# Redesigning a minibinder for a single-stranded DNA-binding protein

The target is the single-stranded DNA-binding protein from Sphaerimonospora.

Target sequence: MHRNEVVLVGRLSMEPVHRDLPSGNVLTQWRLAVRRPAGHPGCQRSDAVECATFDDSVRDMLDGWRLDDVVEVEGALRRRWWRGGNRYEVEVSTARRVEEE

Starting binder sequence: SNGDKVYTYGDNLTIVVKEDGDVVIFLKLESEGEIEPASQEFPPSEIKRQILEAEVSLMEARNEEERAVFRELIQLLKALQ

Computed backbone of the complex, before any changes:
């Protein structure tokens, strides 16, 4: 059994952008900054993780998101295969803003 | 190979439909003056997703050669559904 499951919590570093496709479907893309574990005090590194969805229901979950919001995404890692290089995106199936107490 | 169906469009696109139903796409497109071959294999349940991805590639195409290739890819994938 193959498994491809991604769950990330990170800071929204690019707000969702919507693009109409020829078929009438909508592609939505955004970006998260996800912190790496700190190596020593005061030194933080983040990874930029590209996220996308073709699903209108997932797009609706992103409503109201603002830059620097802490959000959670769940989905699958997908490679953009034809352009070469390491162009990976998380195809998101579930998304939510993380609320503080 | 045995029982595989092969579809071609010029020198740029080859689609192989394997006997078990899996699909392989071979793309060969020029980028920045160099040929960039790429391939992907997927089960038939992923054809719809691959059409959507091909539509994105069509929108991002840089010239008419790329657009023609991605239009043909979309047509061929739709025919496999």

All structures and binding outcomes here are computed predictions, not measurements.

## Round 1: E36Y

Against the target, E36Y makes for an essentially unchanged binder in the prediction. On binder strand 4, E36 only grazes target W82 and R83, and the tyrosine finds no lasting contact at all. An aromatic ring presumably adds little without a surface to rest on. The starting design remains the parent sequence.

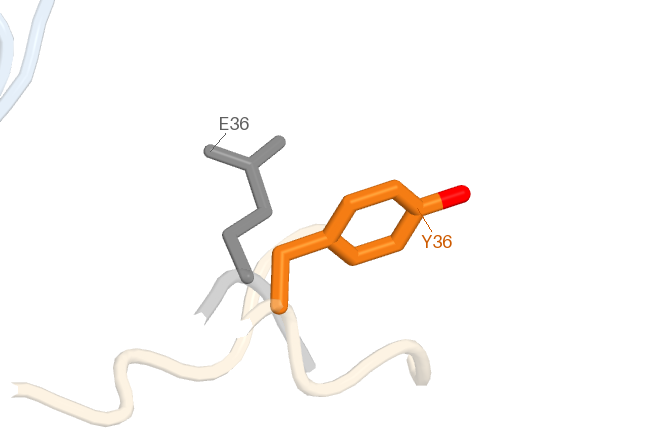
E36Y, with the old binder laid onto the new pose, the old side chain gray and the new one orange; target residues are blue in close-ups, but none is near enough to appear here. Dashes in these pictures mark polar contacts in a single prediction; the discussion ignores those that don't recur across predictions.

## Round 2: I25V, L52E, M59E

The binder is changed by I25V, L52E and M59E, and what follows for predicted binding is impairment. In the parent sequence, I25 on strand 3 rests against target W81. On helix 1, binder L52 meets target N25 and F54, while binder M59 lies against target R19 and L21.

The variant cannot be placed reliably on the target, so its contacts are unknown. Shrinking one nonpolar side chain and charging two others plausibly weakens the packing, though no single change can be blamed. All three are dropped.

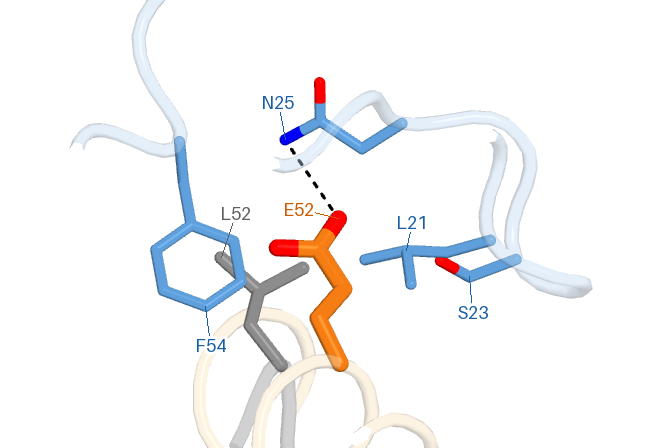
L52E, shown with target L21, S23, N25 and F54.

## Round 3: E55D

With E55D, this binder is predicted to grip the target better. On binder helix 1, E55 lies against target P22 and S23 and hydrogen bonds to the serine. The aspartate sits against target L21 and S23, keeps that hydrogen bond and adds one to the serine's backbone. Binder L58 now reaches target P22.

The charge is the same, so the likely benefit is geometric: a shorter, less flexible side chain holds the carboxylate where this target loop can bond to it. The gain comes even though binder L27 and A38 lose touch with target W82, binder Q50 loses its hydrogen bond to target W81, and binder E53 approaches the like charge of target E91. E55D enters the parent sequence.

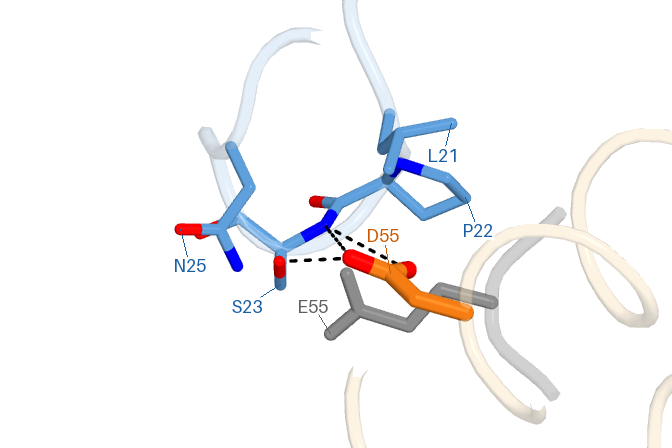
E55D, shown with target L21, P22, S23 and N25.

## Round 4: E53Q, D55E, S57M

If the binder is given E53Q, D55E and S57M, it is expected to bind the target much as before. All three lie on helix 1. At binder position 53, glutamine gives up a salt bridge to target R80, removes the like charge near target E91 and settles against target F54. Binder E55 keeps the hydrogen bonds to target S23. Binder M57 lies against target W81 and W82, where serine only skims target R80 and W82.

Since D55E reverses a favorable change, gains and losses may be cancelling, but this round cannot separate them. The parent sequence stands.

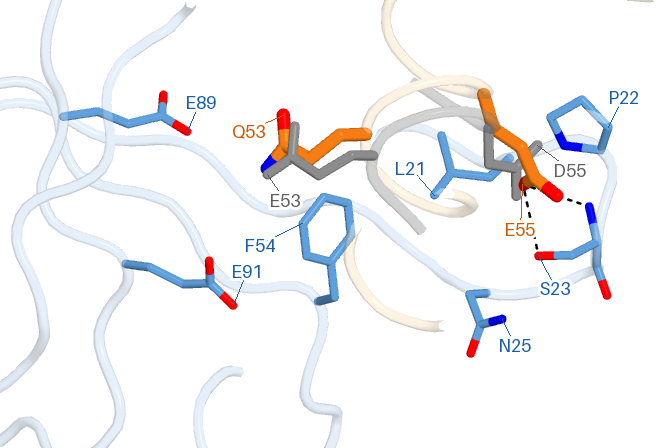
D55E and E53Q, shown with target L21, P22, S23, N25, F54, E89 and E91.

## Round 5: M59R

For M59R, the computed verdict is neutral. Binder M59 rests on target R19, L21 and P22. Arginine preserves the contacts with L21 and P22 and hydrogen bonds to the backbone of target D20, but it also puts a positive charge beside target R19. Its long stem seems to stand in for methionine, while repulsion may offset the new bond. The change is not kept.

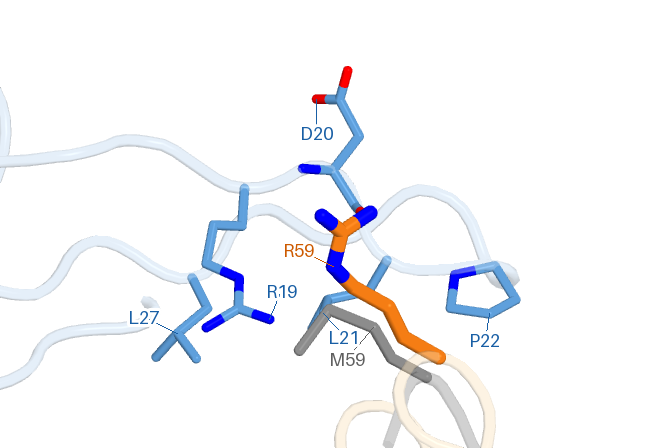
M59R, shown with target R19, D20, L21, P22 and L27.

## Round 6: L52H, E60D, F70L

I'd call the set L52H, E60D and F70L a predicted loser for binding the target. Binder H52 still meets target F54 and replaces leucine's packing against target N25 with a hydrogen bond. Shortening binder E60 moves its salt bridge from target R80 to R19. On helix 2, binder L70 touches target W82, as the phenylalanine does.

Each position still has a partner, so the contacts do not readily explain the loss. Poorer nonpolar cover for target F54 and W82 is one possibility, and the relocated salt bridge is another. None of the changes is kept.

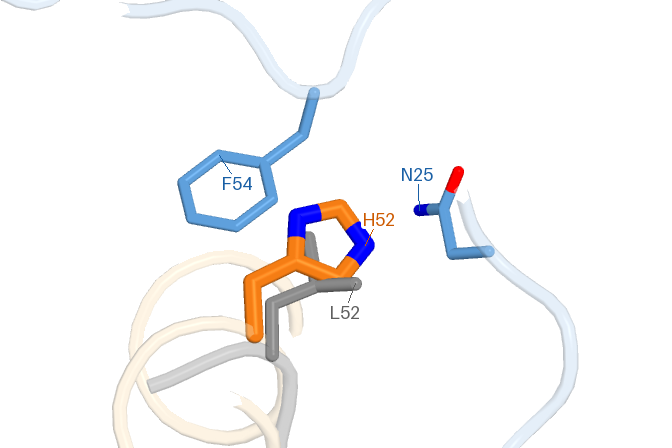
L52H, shown with target N25 and F54.

## Round 7: A61D

Against the target, A61D makes for a far worse binder in the prediction. Binder A61 sits in the loop after helix 1 and only brushes target R83. An aspartate near that arginine might look attractive, yet the variant has no dependable placement on the target. The contacts offer no explanation, though the charge could be disturbing the binder's own turn between helices. Alanine stays.

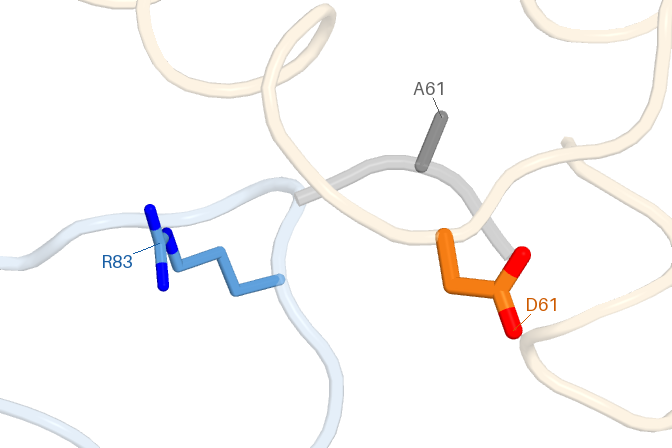
A61D, shown with target R83.

## Round 8: Q40F

The binder is changed by Q40F, with no net effect on modelled binding. On binder strand 4, Q40 both rests against target W81 and hydrogen bonds to it. Phenylalanine keeps only the packing, while binder L27 and A38 regain contact with target W82. Extra nonpolar contact appears to repay the lost bond and no more. The parent sequence keeps Q40.

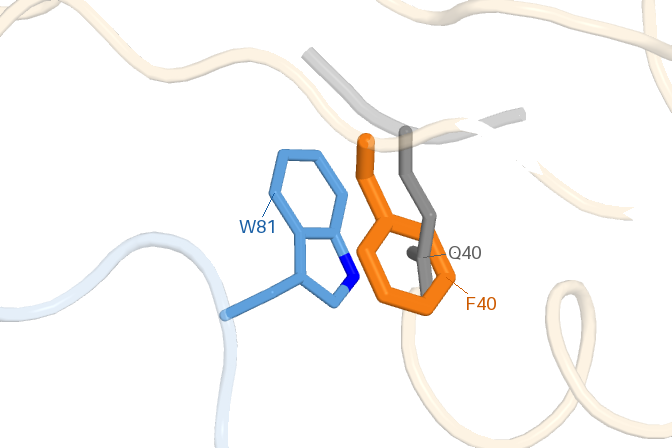
Q40F, shown with target W81.

## Round 9: I25A, L27I, S31Q

With I25A, L27I and S31Q, this binder is predicted to grip the target far worse. All three are on binder strand 3, where I25 and L27 press against target W81 and S31 scarcely reaches target R83.

No trustworthy complex emerges for the variant. Cutting isoleucine back to alanine and shifting the branch point of a nearby side chain could spoil the tryptophan's seat or the binder's own core, but the effects are not isolated. The parent sequence is unchanged.

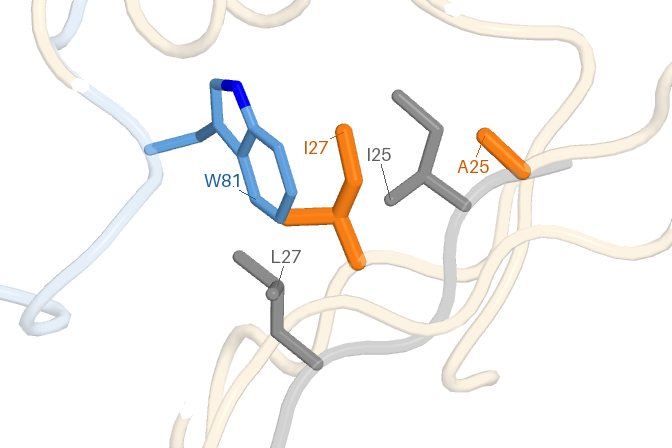
L27I and I25A beside target W81, with the variant laid onto the earlier design's pose.

## Round 10: S57Y

If the binder is given S57Y, it is expected to bind the target far better. The small serine on binder helix 1 hardly reaches target R80 and W82. Tyrosine lies against target R80, W81 and W82 together and hydrogen bonds to the backbone of W81. Binder L27 and E36 also pick up contact with target W82, although binder Q40 loses its hydrogen bond to target W81.

The likely reason is that tyrosine fills underused space with suitable chemistry: a broad ring for the tryptophans and the arginine, and a hydroxyl that can bond to backbone. S57Y joins E55D in the parent sequence.

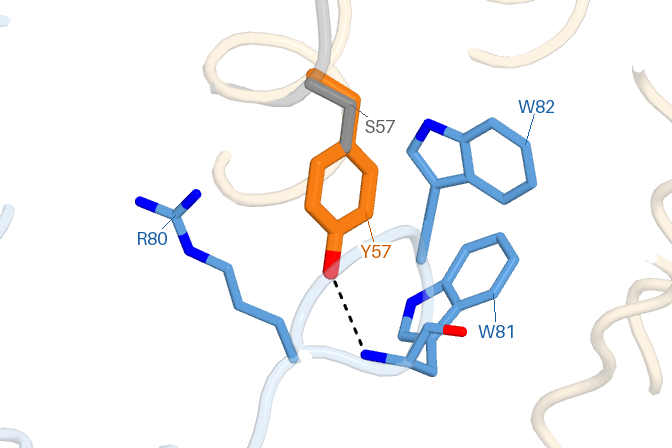
S57Y, shown with target R80, W81 and W82.

## Round 11: R49S, Y57L, I74K

For R49S, Y57L and I74K, the computed verdict is a large loss. On helix 1, binder R49 forms a salt bridge with target E91 and lies along target R78, whereas serine keeps only a faint contact with R78. Binder L57 touches target W81 but lacks tyrosine's backbone hydrogen bond and its reach to target R80 and W82. Binder position 74, on helix 2, just grazes target S23 either way.

Binder L27, L29 and E36 also let go of target W82. The losses at positions 49 and 57 are the most plausible causes, in unknown proportion. The set is discarded.

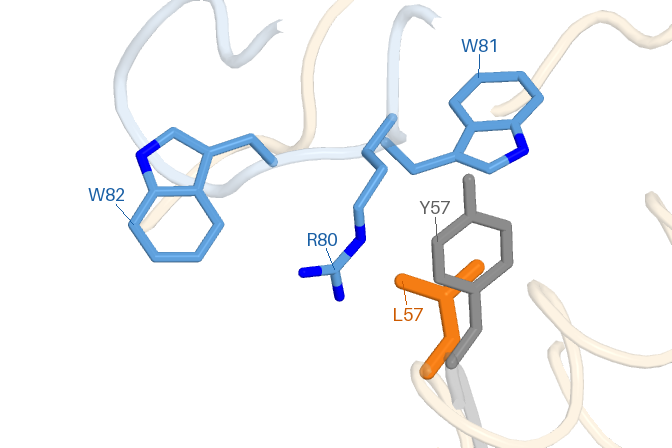
Y57L, shown with target R80, W81 and W82.

## Round 12: D55E, Y57E, I74L

I'd call the set D55E, Y57E and I74L a heavy loser for predicted binding. Binder E55 keeps the hydrogen bonds to target S23 but lacks the one that D55 now makes to target N25. Binder E57 forms salt bridges with target R80 and R83 and still touches W82, but gives up both packing and bonding with target W81. Binder L74 loses even the slight contact with target S23.

New salt bridges do not rescue this variant, which suggests that charge pairing is a poor substitute for the tyrosine's fit. The other two changes may share the blame, and none goes forward.

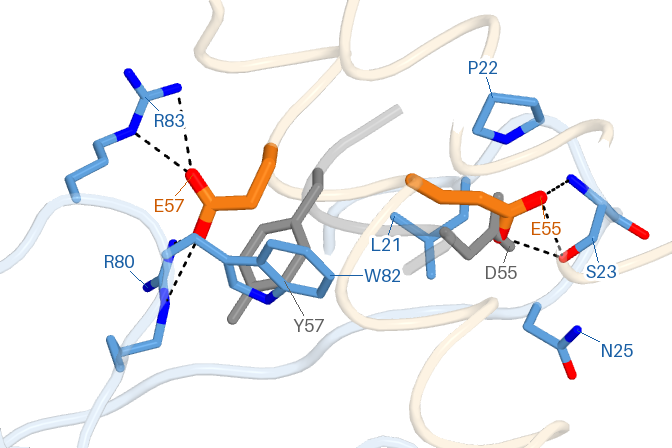
D55E and Y57E, shown with target L21, P22, S23, N25, R80, W82 and R83.

## Round 13: Q40E

Against the target, Q40E makes for a worse binder as modelled. Binder Q40 rests on target W81, while the glutamate holds no stable contact. Binder L73 also loses target W81, and binder D55 loses its hydrogen bond to target N25. The two side chains are similar in size, so the added charge probably suits the tryptophan's surroundings poorly in this parent sequence. The change is set aside.

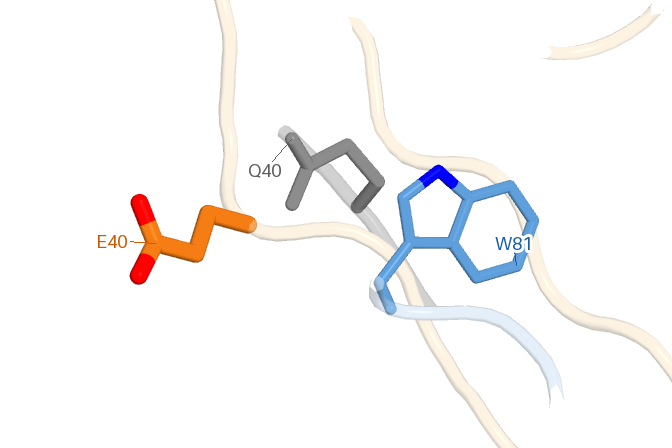
Q40E, shown with target W81.

## Round 14: L27Q

The binder is changed by L27Q, and the predicted result is impaired binding. At binder position 27, both leucine and glutamine touch target W81 and W82. Elsewhere, target W82 trades contact with binder E36 for binder E66. These contacts alone do not explain the drop, but a polar amide is probably a poorer neighbor for two indole rings than a hydrocarbon is. Leucine stays.

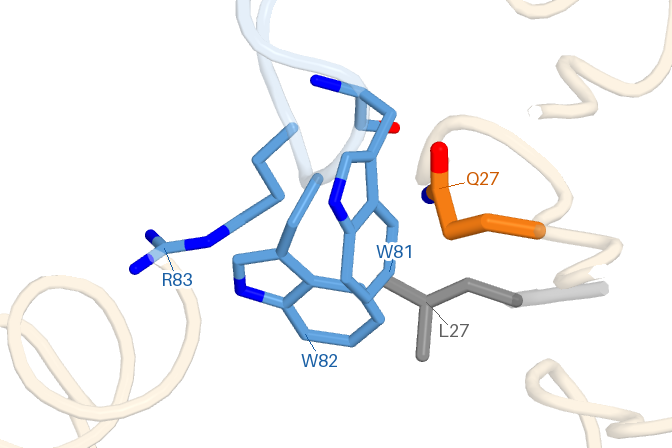
L27Q beside target W81, W82 and R83, with the old binder laid onto the new pose.

## Round 15: L58Y

With L58Y, this binder is computed to grip the target worse. On binder helix 1, leucine and tyrosine both meet target P22, so the larger ring gains no partner. Binder E60 adds a salt bridge to target R19, but binder D55 loses its bond to target N25, and binder R49 no longer lies along target R78. The extra bulk may nudge the helix out of position. The change is dropped.

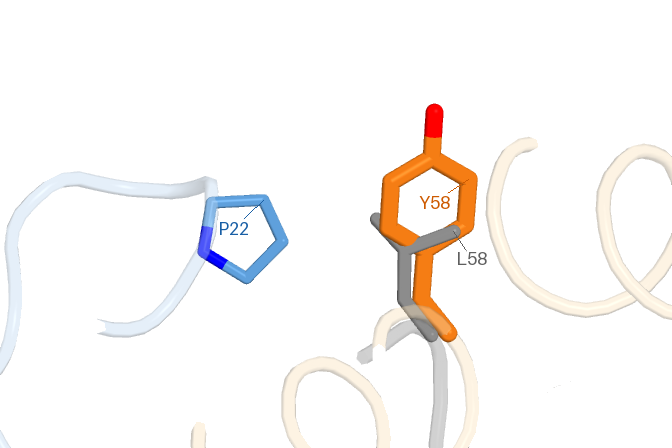
L58Y, shown with target P22.

## Round 16: L27V, P37E, Q40E

If the binder is given L27V, P37E and Q40E, it is expected to bind the target better. Binder V27 keeps nonpolar contact with target W81 and W82. On strand 4, binder E37 brushes target W82, where proline has no lasting contact, and binder E40 rests on target W81 as glutamine does. Binder E36 gains a salt bridge with target R83.

Q40E alone is unfavorable in the same parent sequence, so one or both of its companions appear to make the difference. Valine suits a β-strand, and removing proline may let strand 4 settle differently, but neither is tested alone. All three enter the parent sequence.

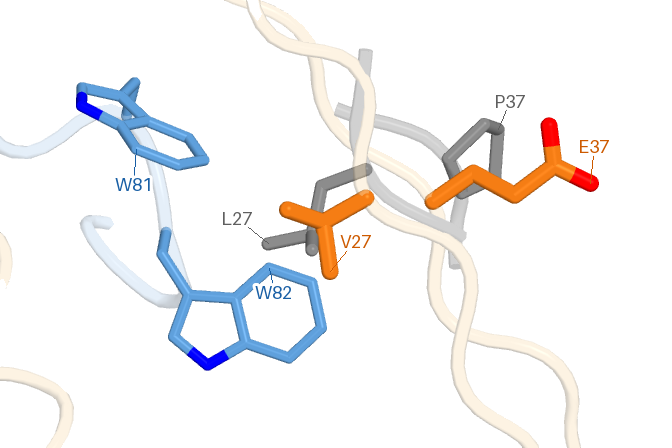
L27V and P37E, shown with target W81 and W82.

## Round 17: L52I, E53D, L58M

For L52I, E53D and L58M, the predicted verdict is a large loss. Binder I52 keeps target F54 but loses target N25. Binder E53 only skims the target, whereas D53 forms salt bridges with target R78 and R80. Binder M58 meets target P22 just as leucine does.

Meanwhile, binder E60 loses its salt bridge to target R80, and binder R49 loses its packing against target E91. The aspartate may be competing with existing pairings, and both it and isoleucine favor a helix less than the residues they replace. The causes cannot be separated, and the parent sequence stands.

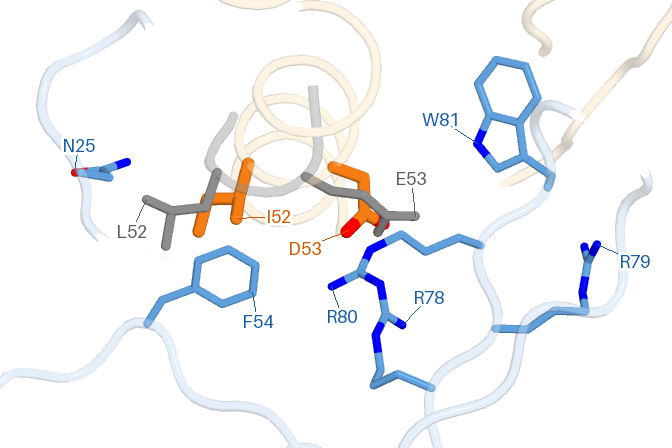
E53D and L52I, shown with target N25, F54, R78, R79, R80 and W81.

## The final design and what the target wants

The best design is the one from round 16, carrying L27V, P37E, Q40E, E55D and S57Y. It is predicted to bind far better than the start, and its interface is modelled with confidence.

Final binder sequence: SNGDKVYTYGDNLTIVVKEDGDVVIFVKLESEGEIEEASEEFPPSEIKRQILEADVYLMEARNEEERAVFRELIQLLKALQ

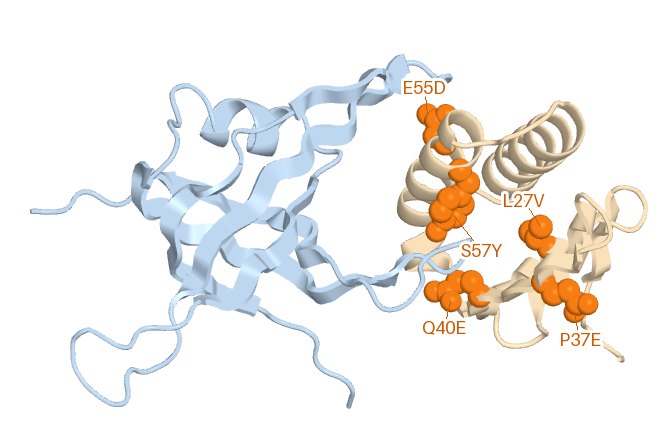
The whole final complex, with the target pale blue, the binder pale orange and the side chains that differ from the start as orange spheres.

The predictions favor a close, largely nonpolar seat for target W81 and W82. Tyrosine at binder position 57 is the clearest single gain, combining ring packing with a backbone hydrogen bond. Binder I25, V27, L29, A38, F70 and L73 line the rest of that seat.

At the target loop around S23, they favor a short hydrogen-bond acceptor, aspartate, at binder position 55. Around it, binder L52, V56, L58 and M59 cover target L21, P22 and F54, with arginine tolerated at 59. Salt bridges complete the interface: binder E36 and E66 pair with target R83, binder E46 with target R78, binder E60 with target R80, and binder R49 with target E91.

On the binder, the predictions disfavor glutamine at 27, tyrosine at 58, aspartate at 61, and glutamate at 40 without its accompanying changes. They also disfavor the tested combinations that shrink I25 or replace L52 or Y57, even those that bring new salt bridges. This arginine-rich site appears to reward added negative charge only when the packing and hydrogen bonds around it are preserved.